# Reading a Binder Interface, Mutation by Mutation: A DsrE Family Protein

The target is a DsrE family protein from Actinomycetota.

Target sequence: MKILYLGITGASDPTRASIPLHVAANGSVEAGQECAVVLAGDATELVSRETAERVEGVGVPPAKELFQKLLDHQVPVYV

Starting binder, 80 residues: SFDKFDKYVPSIAAALSLFLKDEYGVPDDRLDALFKAKTAEDLMKRFSKVFKEHMGDPKARVRIQFLDEDNPDTLIIPAN

All the structures and binding effects described here are computed from models of the interface; none has been measured.

## Strand 1 and the loop after it

The first mutant carries V62Y. Val62 sits in the binder's strand 1, where it makes only slight contact with the target's Lys2 and Leu4. The mutation replaces a compact aliphatic side chain with a large aromatic one that ends in a hydroxyl. Predicted binding is reduced, so the starting design remains the running best. The model finds no reliable placement for Tyr62 against the target. A likely reason is size: a position that makes such light contact may have little room for a bulky ring.

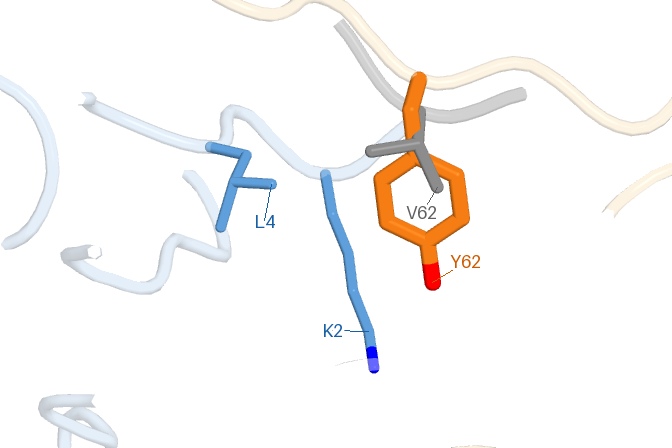
Close-up of V62Y with the target's Lys2 and Leu4; the old side chain is gray, the new one orange and the target's residues blue. Here and below, any dashes link polar atoms that lie close in one sampled model; the text counts only contacts that most of the models share.

The next mutant carries E69G, in the loop that follows strand 1. Glu69 only grazes the target's Arg16, and the mutation removes its side chain altogether. Predicted affinity increases, and this design becomes the running best. Gly69 still just grazes Arg16. Elsewhere, the binder's Val62 now rests against the target's Leu4, while Ala15 loses Val38 and Arg61 loses Met1. Removing an acidic group beside an arginine would normally be expected to cost some attraction, so these contacts don't explain the gain.

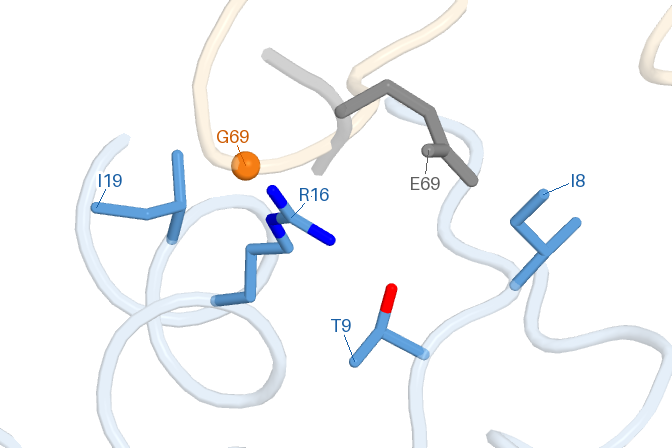
Close-up of E69G with the target's Ile8, Thr9, Arg16 and Ile19.

## Helix 1 and its partners on strand 1

D22W changes a residue in the binder's helix 1. Asp22 lies against the target's Tyr78, and the mutation exchanges a small acid for the largest aromatic side chain. The change is computed to be unfavorable, and the running best stays as it is. Trp22 makes only marginal contact with Tyr78, and the binder's Ala15 loses its contact with the target's Val79. Two aromatic residues can stack well, but here the bulk of the tryptophan probably fits poorly.

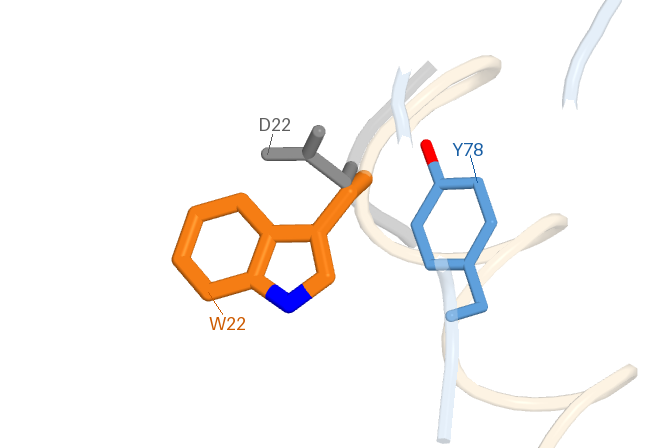
Close-up of D22W with the target's Tyr78.

The next mutant combines A15I, Y24E and R63W. In helix 1, Ala15 touches the target's Tyr78 and Val79, and Tyr24 brushes Lys2. In strand 1, the side chain of Arg63 covers Met1 and Ile3, while its backbone hydrogen-bonds to Lys2 and Leu4. The combination is predicted to weaken binding by a large margin, and it is set aside. None of the three new residues has a dependable position in the model. A bulkier Ile15 and Trp63 may both be hard to fit, but this mutant can't show which mutation does the damage.

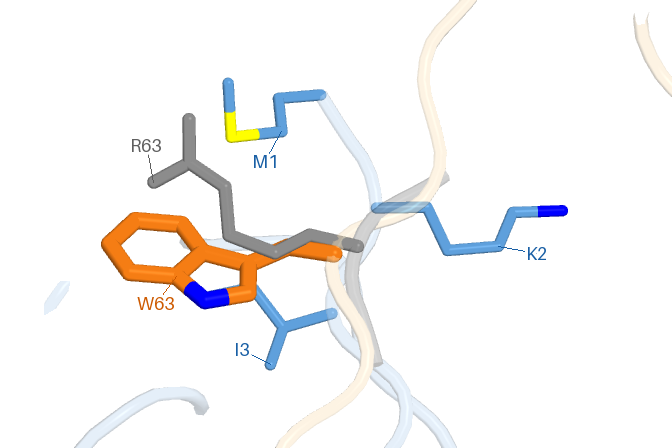
Close-up of R63W with the target's Met1, Lys2 and Ile3.

S11L turns to the start of helix 1. Ser11 sits against the target's Ala40, and its side chain hydrogen-bonds to the backbone of Gly41. Leucine is larger and purely hydrophobic. Predicted affinity decreases, and the running best is unchanged. Leu11 has no well-defined pose. Whatever position it takes, its side chain can't form a hydrogen bond, and that loss is a probable part of the cost.

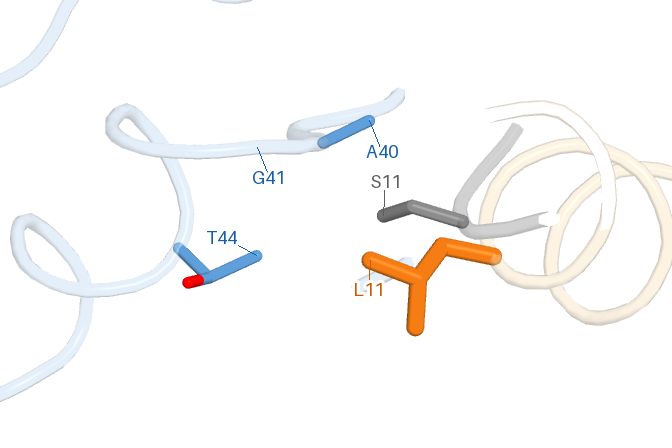
Close-up of S11L with the target's Ala40, Gly41 and Thr44.

I64Y returns to strand 1, where Ile64 rests on the target's Leu4. The mutation trades a branched aliphatic side chain for a larger aromatic one with a polar hydroxyl. It is expected to reduce affinity, so Ile64 stays. The model doesn't place Tyr64 with any certainty. Ile64 has a purely hydrophobic neighbor, and tyrosine's extra size and polarity probably suit it less well.

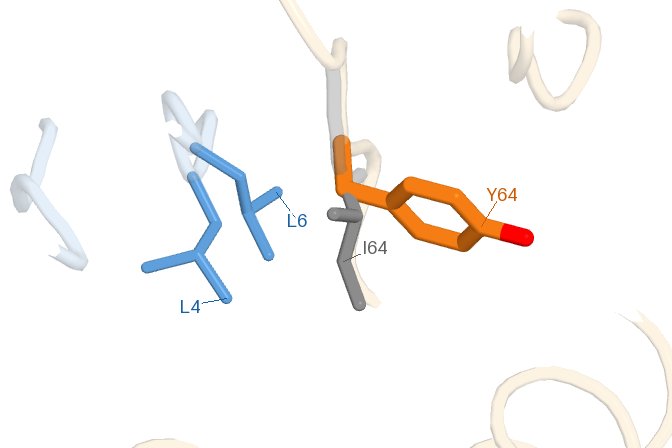
Close-up of I64Y with the target's Leu4 and Leu6.

Another triple mutant joins F19H, R61Q and R63K. Phe19, in helix 1, covers the target's Lys2, Leu4 and Tyr78. Arg61, in strand 1, lightly touches Met1 and Lys2, and Arg63 keeps the contacts already described. Predicted binding is reduced, and the running best carries on unaltered. All three replacements lack a trustworthy pose. Histidine is smaller and more polar than phenylalanine, which may weaken the hydrophobic contact with Leu4, but the three effects can't be separated here.

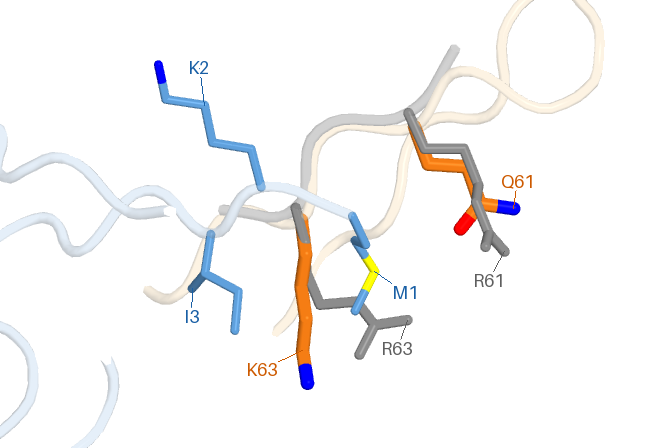
Close-up of R61Q and R63K with the target's Met1, Lys2 and Ile3.

F19R tests the same helix position alone. The mutation replaces the aromatic ring over Lys2, Leu4 and Tyr78 with a long, positively charged side chain. It is computed to be strongly unfavorable, and Phe19 is kept. Arg19 isn't placed reliably. The simplest inference is that the position loses a hydrophobic ring and gains a positive charge close to the target's own positive Lys2.

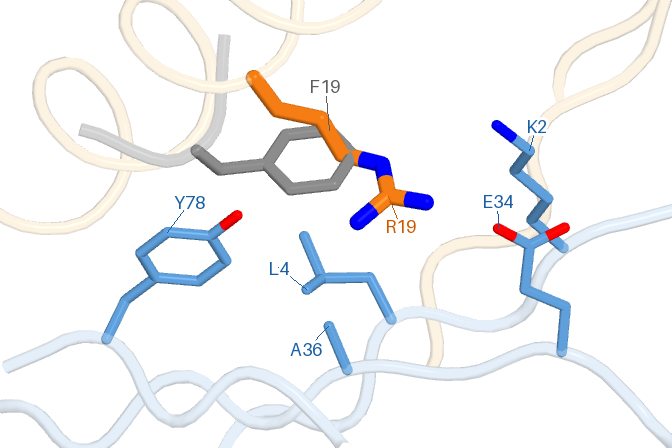
Close-up of F19R with the target's Lys2, Leu4, Glu34, Ala36 and Tyr78.

The next mutant carries S11R, A15R and F66Y. Ser11 still contacts Ala40 and hydrogen-bonds to the backbone of Gly41, Ala15 still touches Tyr78 and Val79, and Phe66 in strand 1 lies against the target's Leu6. The set is predicted to weaken binding, so none of it is carried forward. No new side chain settles into a clear position. Two long, charged arginines in place of two small residues could well crowd the helix, though the share of each mutation remains unknown.

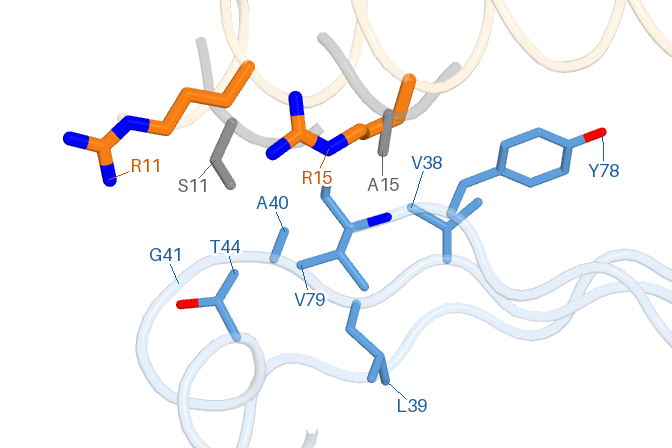
Close-up of S11R and A15R with the target's Val38, Leu39, Ala40, Gly41, Thr44, Tyr78 and Val79.

S11I examines Ser11 alone once more, this time with a branched hydrophobic side chain. At stake are the same contact with the target's Ala40 and the same hydrogen bond to the backbone of Gly41. Predicted affinity decreases, and serine remains in the running best. Ile11 has no firm placement either. As with leucine, the side chain has no polar group to replace the serine's hydrogen bond.

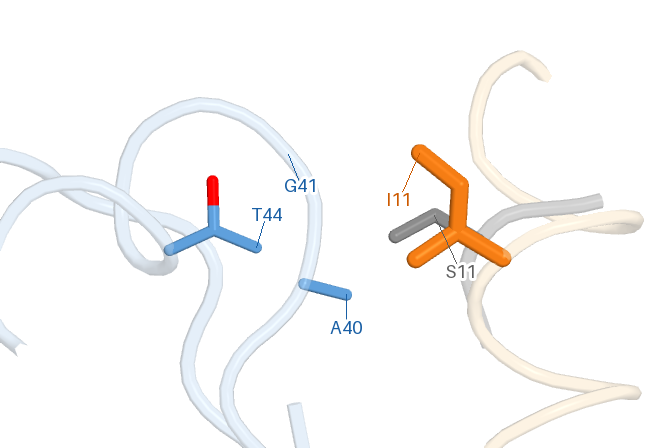
Close-up of S11I with the target's Ala40, Gly41 and Thr44.

## Around Tyr78, and the middle of strand 1

L18K lies farther along helix 1, where Leu18 rests on the target's Tyr78. The mutation swaps a hydrophobic side chain for a longer one that ends in a positive charge. It is predicted to strengthen binding by a large margin, and the design with Lys18 becomes the running best. Lys18 still contacts Tyr78, and the binder's Arg61 now reaches the target's Met1. Lysine's long carbon chain can probably preserve the contact with the ring while its end adds polarity, but the contacts alone don't account for so large a gain.

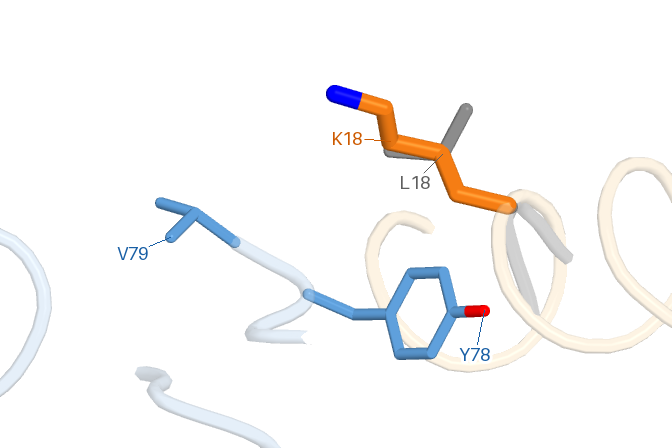
Close-up of L18K with the target's Tyr78 and Val79.

Q65I is a mutation in the middle of strand 1. The side chain of Gln65 covers the target's Ile3 and Tyr5, and its backbone hydrogen-bonds to Leu4 and Leu6. Predicted binding is essentially unchanged, so the running best keeps its glutamine. Ile65 makes the same side-chain contacts and the same backbone hydrogen bonds. Backbone bonds don't depend directly on the side chain, and a hydrophobic residue is a natural neighbor for Ile3, so the near-equal result is plausible.

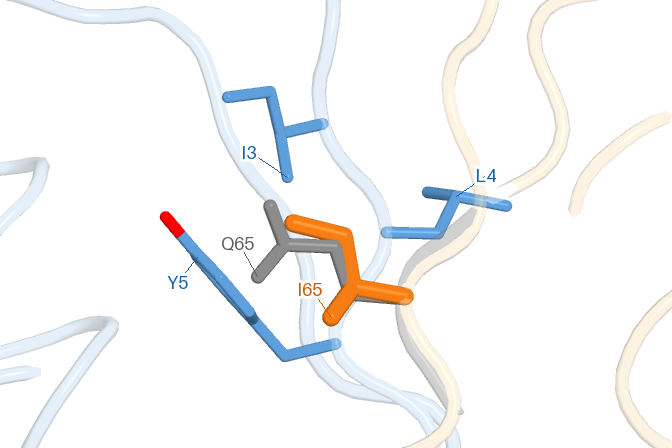
Close-up of Q65I with the target's Ile3, Leu4 and Tyr5.

E23N comes next, in helix 1. Glu23 touches the target's Lys2 and Tyr78, forms a salt bridge with Lys2 and hydrogen-bonds to Tyr78. Asparagine is shorter and uncharged. The mutation is expected to reduce affinity, and Glu23 is retained. Asn23 hydrogen-bonds to both Lys2 and Tyr78, but the salt bridge is gone. Nearby, the binder's Ser11 loses Ala40 and its bond to Gly41, while Ala15 exchanges Tyr78 for Val38. Losing the negative charge opposite a lysine is the likeliest cost.

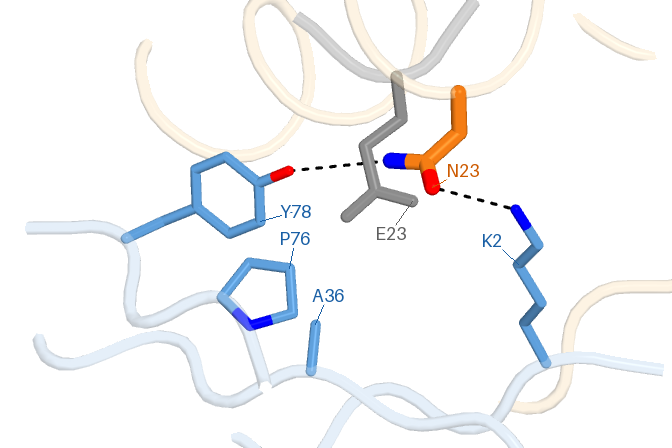
Close-up of E23N with the target's Lys2, Ala36, Pro76 and Tyr78.

The next mutant brings together K4R, Y8H and Q65I. Lys4, in the binder's first loop, has no steady contact with the target. Tyr8, in the same loop, touches Ile8 and Gly41, and Gln65 has the contacts just described. Predicted binding is improved, and all three mutations enter the running best. Arg4 remains without a steady contact, and His8 and Ile65 repeat the contacts of the residues they replace. The binder's Leu16 gains the target's Val38, and Lys18 moves from Tyr78 to Val79. Since Q65I alone changes almost nothing, the gain may depend on K4R, Y8H or the combination; the contacts don't decide.

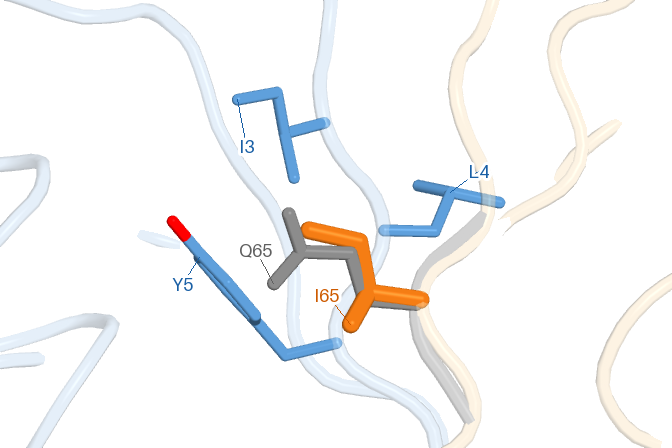
Close-up of Q65I, from the mutant with K4R and Y8H, with the target's Ile3, Leu4 and Tyr5.

## The loops, the helix core and strand 1 together

This mutant carries F5I, I64F and D68N. Phe5, in the first loop, touches the target's Ile8. Ile64 covers Leu4 and Leu6. Asp68, just after strand 1, contacts Ile8 and hydrogen-bonds to Thr9. Predicted affinity falls sharply, and the running best stands. Ile5 now meets Leu6 instead of Ile8, Phe64 keeps only Leu4, and Asn68 retains its old contacts. The binder's Leu16 and Lys18 also lose Val38 and Val79. The poorer coverage around positions 5 and 64 may matter, but the three mutations aren't separated.

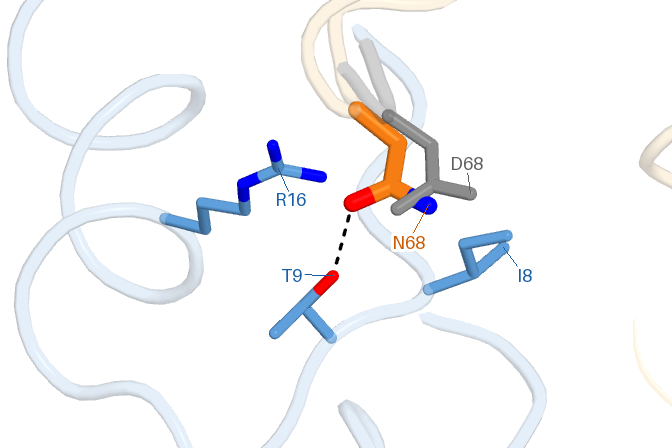
Close-up of D68N with the target's Ile8, Thr9 and Arg16.

A15I now appears alone. Ala15 is a small helix residue against the target's Tyr78 and Val79, and isoleucine adds both bulk and hydrophobic surface. The mutation is computed to be highly unfavorable, and alanine stays. Ile15 actually gains contacts, touching Val38, Ala40, Tyr78 and Val79, and Phe5 gains Leu6. However, the binder's Ser11 loses Ala40 and its bond to Gly41, and Ile12 loses Ala40. The added bulk probably disturbs its neighbors, so more contacts at one residue needn't mean a better interface.

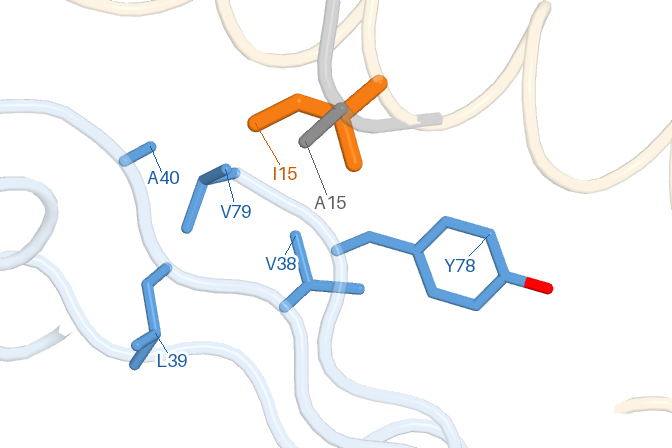
Close-up of A15I with the target's Val38, Leu39, Ala40, Tyr78 and Val79.

A33S lies in the binder's helix 2, away from the interface. Ala33 has no steady contact with the target, and the mutation adds only a small hydroxyl. Predicted binding stays about the same, so the running best is left alone. Ser33 makes no steady contact either, although Lys18 shifts from Val79 back to Tyr78. A small change at a position that doesn't meet the target would be expected to matter little.

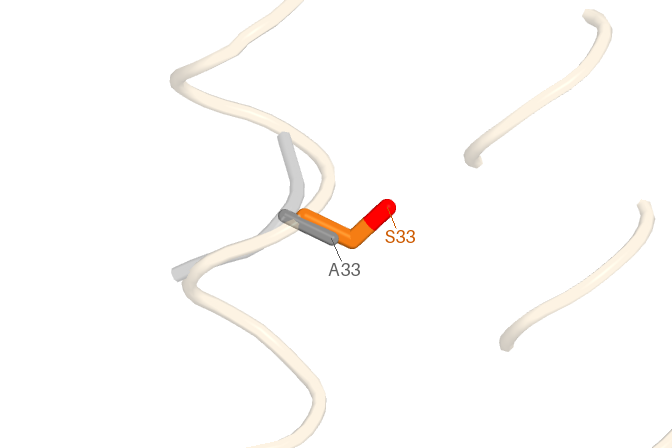
Close-up of A33S, where no target residue is close enough to be drawn.

The following mutant combines I64V, L67I and D70A. Ile64 contacts the target's Leu4 and Leu6. Leu67, at the end of strand 1, covers Tyr5, Ile19 and Pro20, and its backbone hydrogen-bonds to Leu6. Asp70, in the loop beyond, forms a salt bridge with Arg16. The combination is predicted to strengthen binding, and it becomes the running best. Val64 keeps both leucines. Ile67 keeps its backbone bond, Ile19 and Pro20, and trades Tyr5 for Leu6. Ala70 gives up the salt bridge but rests on Thr15 and Arg16. The binder's Phe5 also gains Leu6, and Pro72 gains Ile19. These added hydrophobic contacts may outweigh the lost charge pair, though no single mutation can be credited.

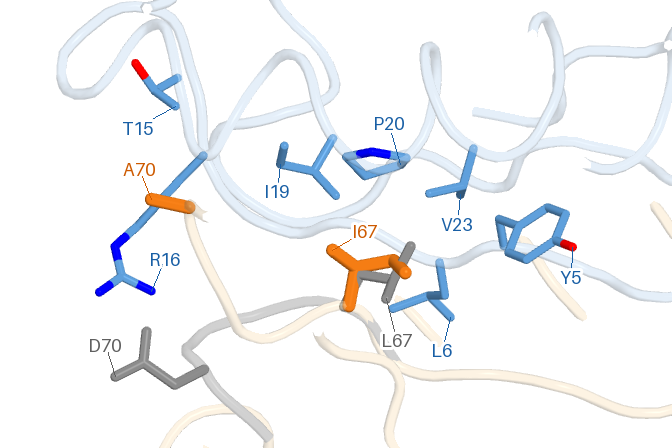
Close-up of L67I and D70A with the target's Tyr5, Leu6, Thr15, Arg16, Ile19, Pro20 and Val23.

L16A trims a helix 1 side chain that rests on the target's Val38. Alanine is still hydrophobic but much smaller. Predicted binding is reduced, and the running best keeps Leu16. Ala16 has no steady contact with the target. The binder's Ala15, Phe19 and Arg63 pick up Val38, Ala36 and Met1, but Val62 loses Leu4, Val64 loses Leu6 and Pro72 loses Ile19. The shorter side chain probably leaves Val38 less well covered.

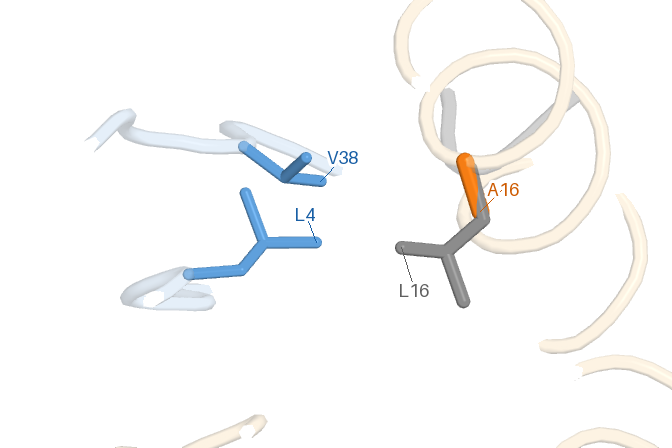
Close-up of L16A with the target's Leu4 and Val38.

## The complete interface

The overall best is the design that gained I64V, L67I and D70A. It also carries E69G, L18K, K4R, Y8H and Q65I, and its predicted binding is far better than that of the starting design.

Final binder sequence: SFDRFDKHVPSIAAALSKFLKDEYGVPDDRLDALFKAKTAEDLMKRFSKVFKEHMGDPKARVRVIFIDGANPDTLIIPAN

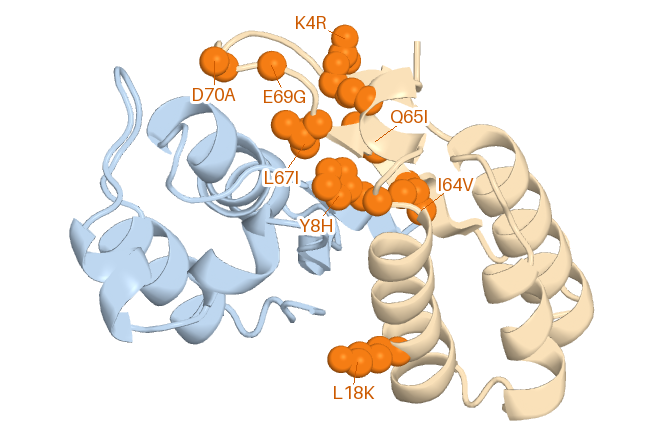
The whole final complex, with the target in pale blue, the binder in pale orange and the side chains that differ from the start as orange spheres.

## What this target wants from a binder

Two surfaces carry the modelled interface. Helix 1 of the binder covers the target's Lys2, Leu4, Val38 to Gly41, Tyr78 and Val79. Strand 1 pairs with the target's strand from Lys2 to Leu6.

On the helix, the predictions favor a small polar residue at position 11, where Ser11 bonds to Gly41; leucine and isoleucine each do worse alone. They favor alanine at 15, where isoleucine alone is very costly, and leucine at 16, where alanine is too short. Position 18 favors lysine over leucine by a wide margin. Position 19 wants a hydrophobic aromatic, and arginine there is a large loss. Position 22 favors aspartate over tryptophan, and position 23 wants a negative charge to meet Lys2.

On the strand, backbone hydrogen bonds from positions 61, 63, 65 and 67 run alongside compact hydrophobic side chains. Tyrosine is unfavorable at both 62 and 64. Position 65 accepts glutamine or isoleucine about equally. Valine at 64 and isoleucine at 67 belong to a favorable combination, so their separate worth is unknown. The same doubt covers His8 and Ala70, as well as the unfavorable combinations that alter Phe5, Arg61, Arg63, Phe66 or Asp68.

In the loop after the strand, glycine is favored over glutamate at 69, even beside Arg16. Overall, the predictions favor keeping small residues where helix and target meet closely, matching charge at Lys2, and avoiding extra bulk, even when it appears to add contacts.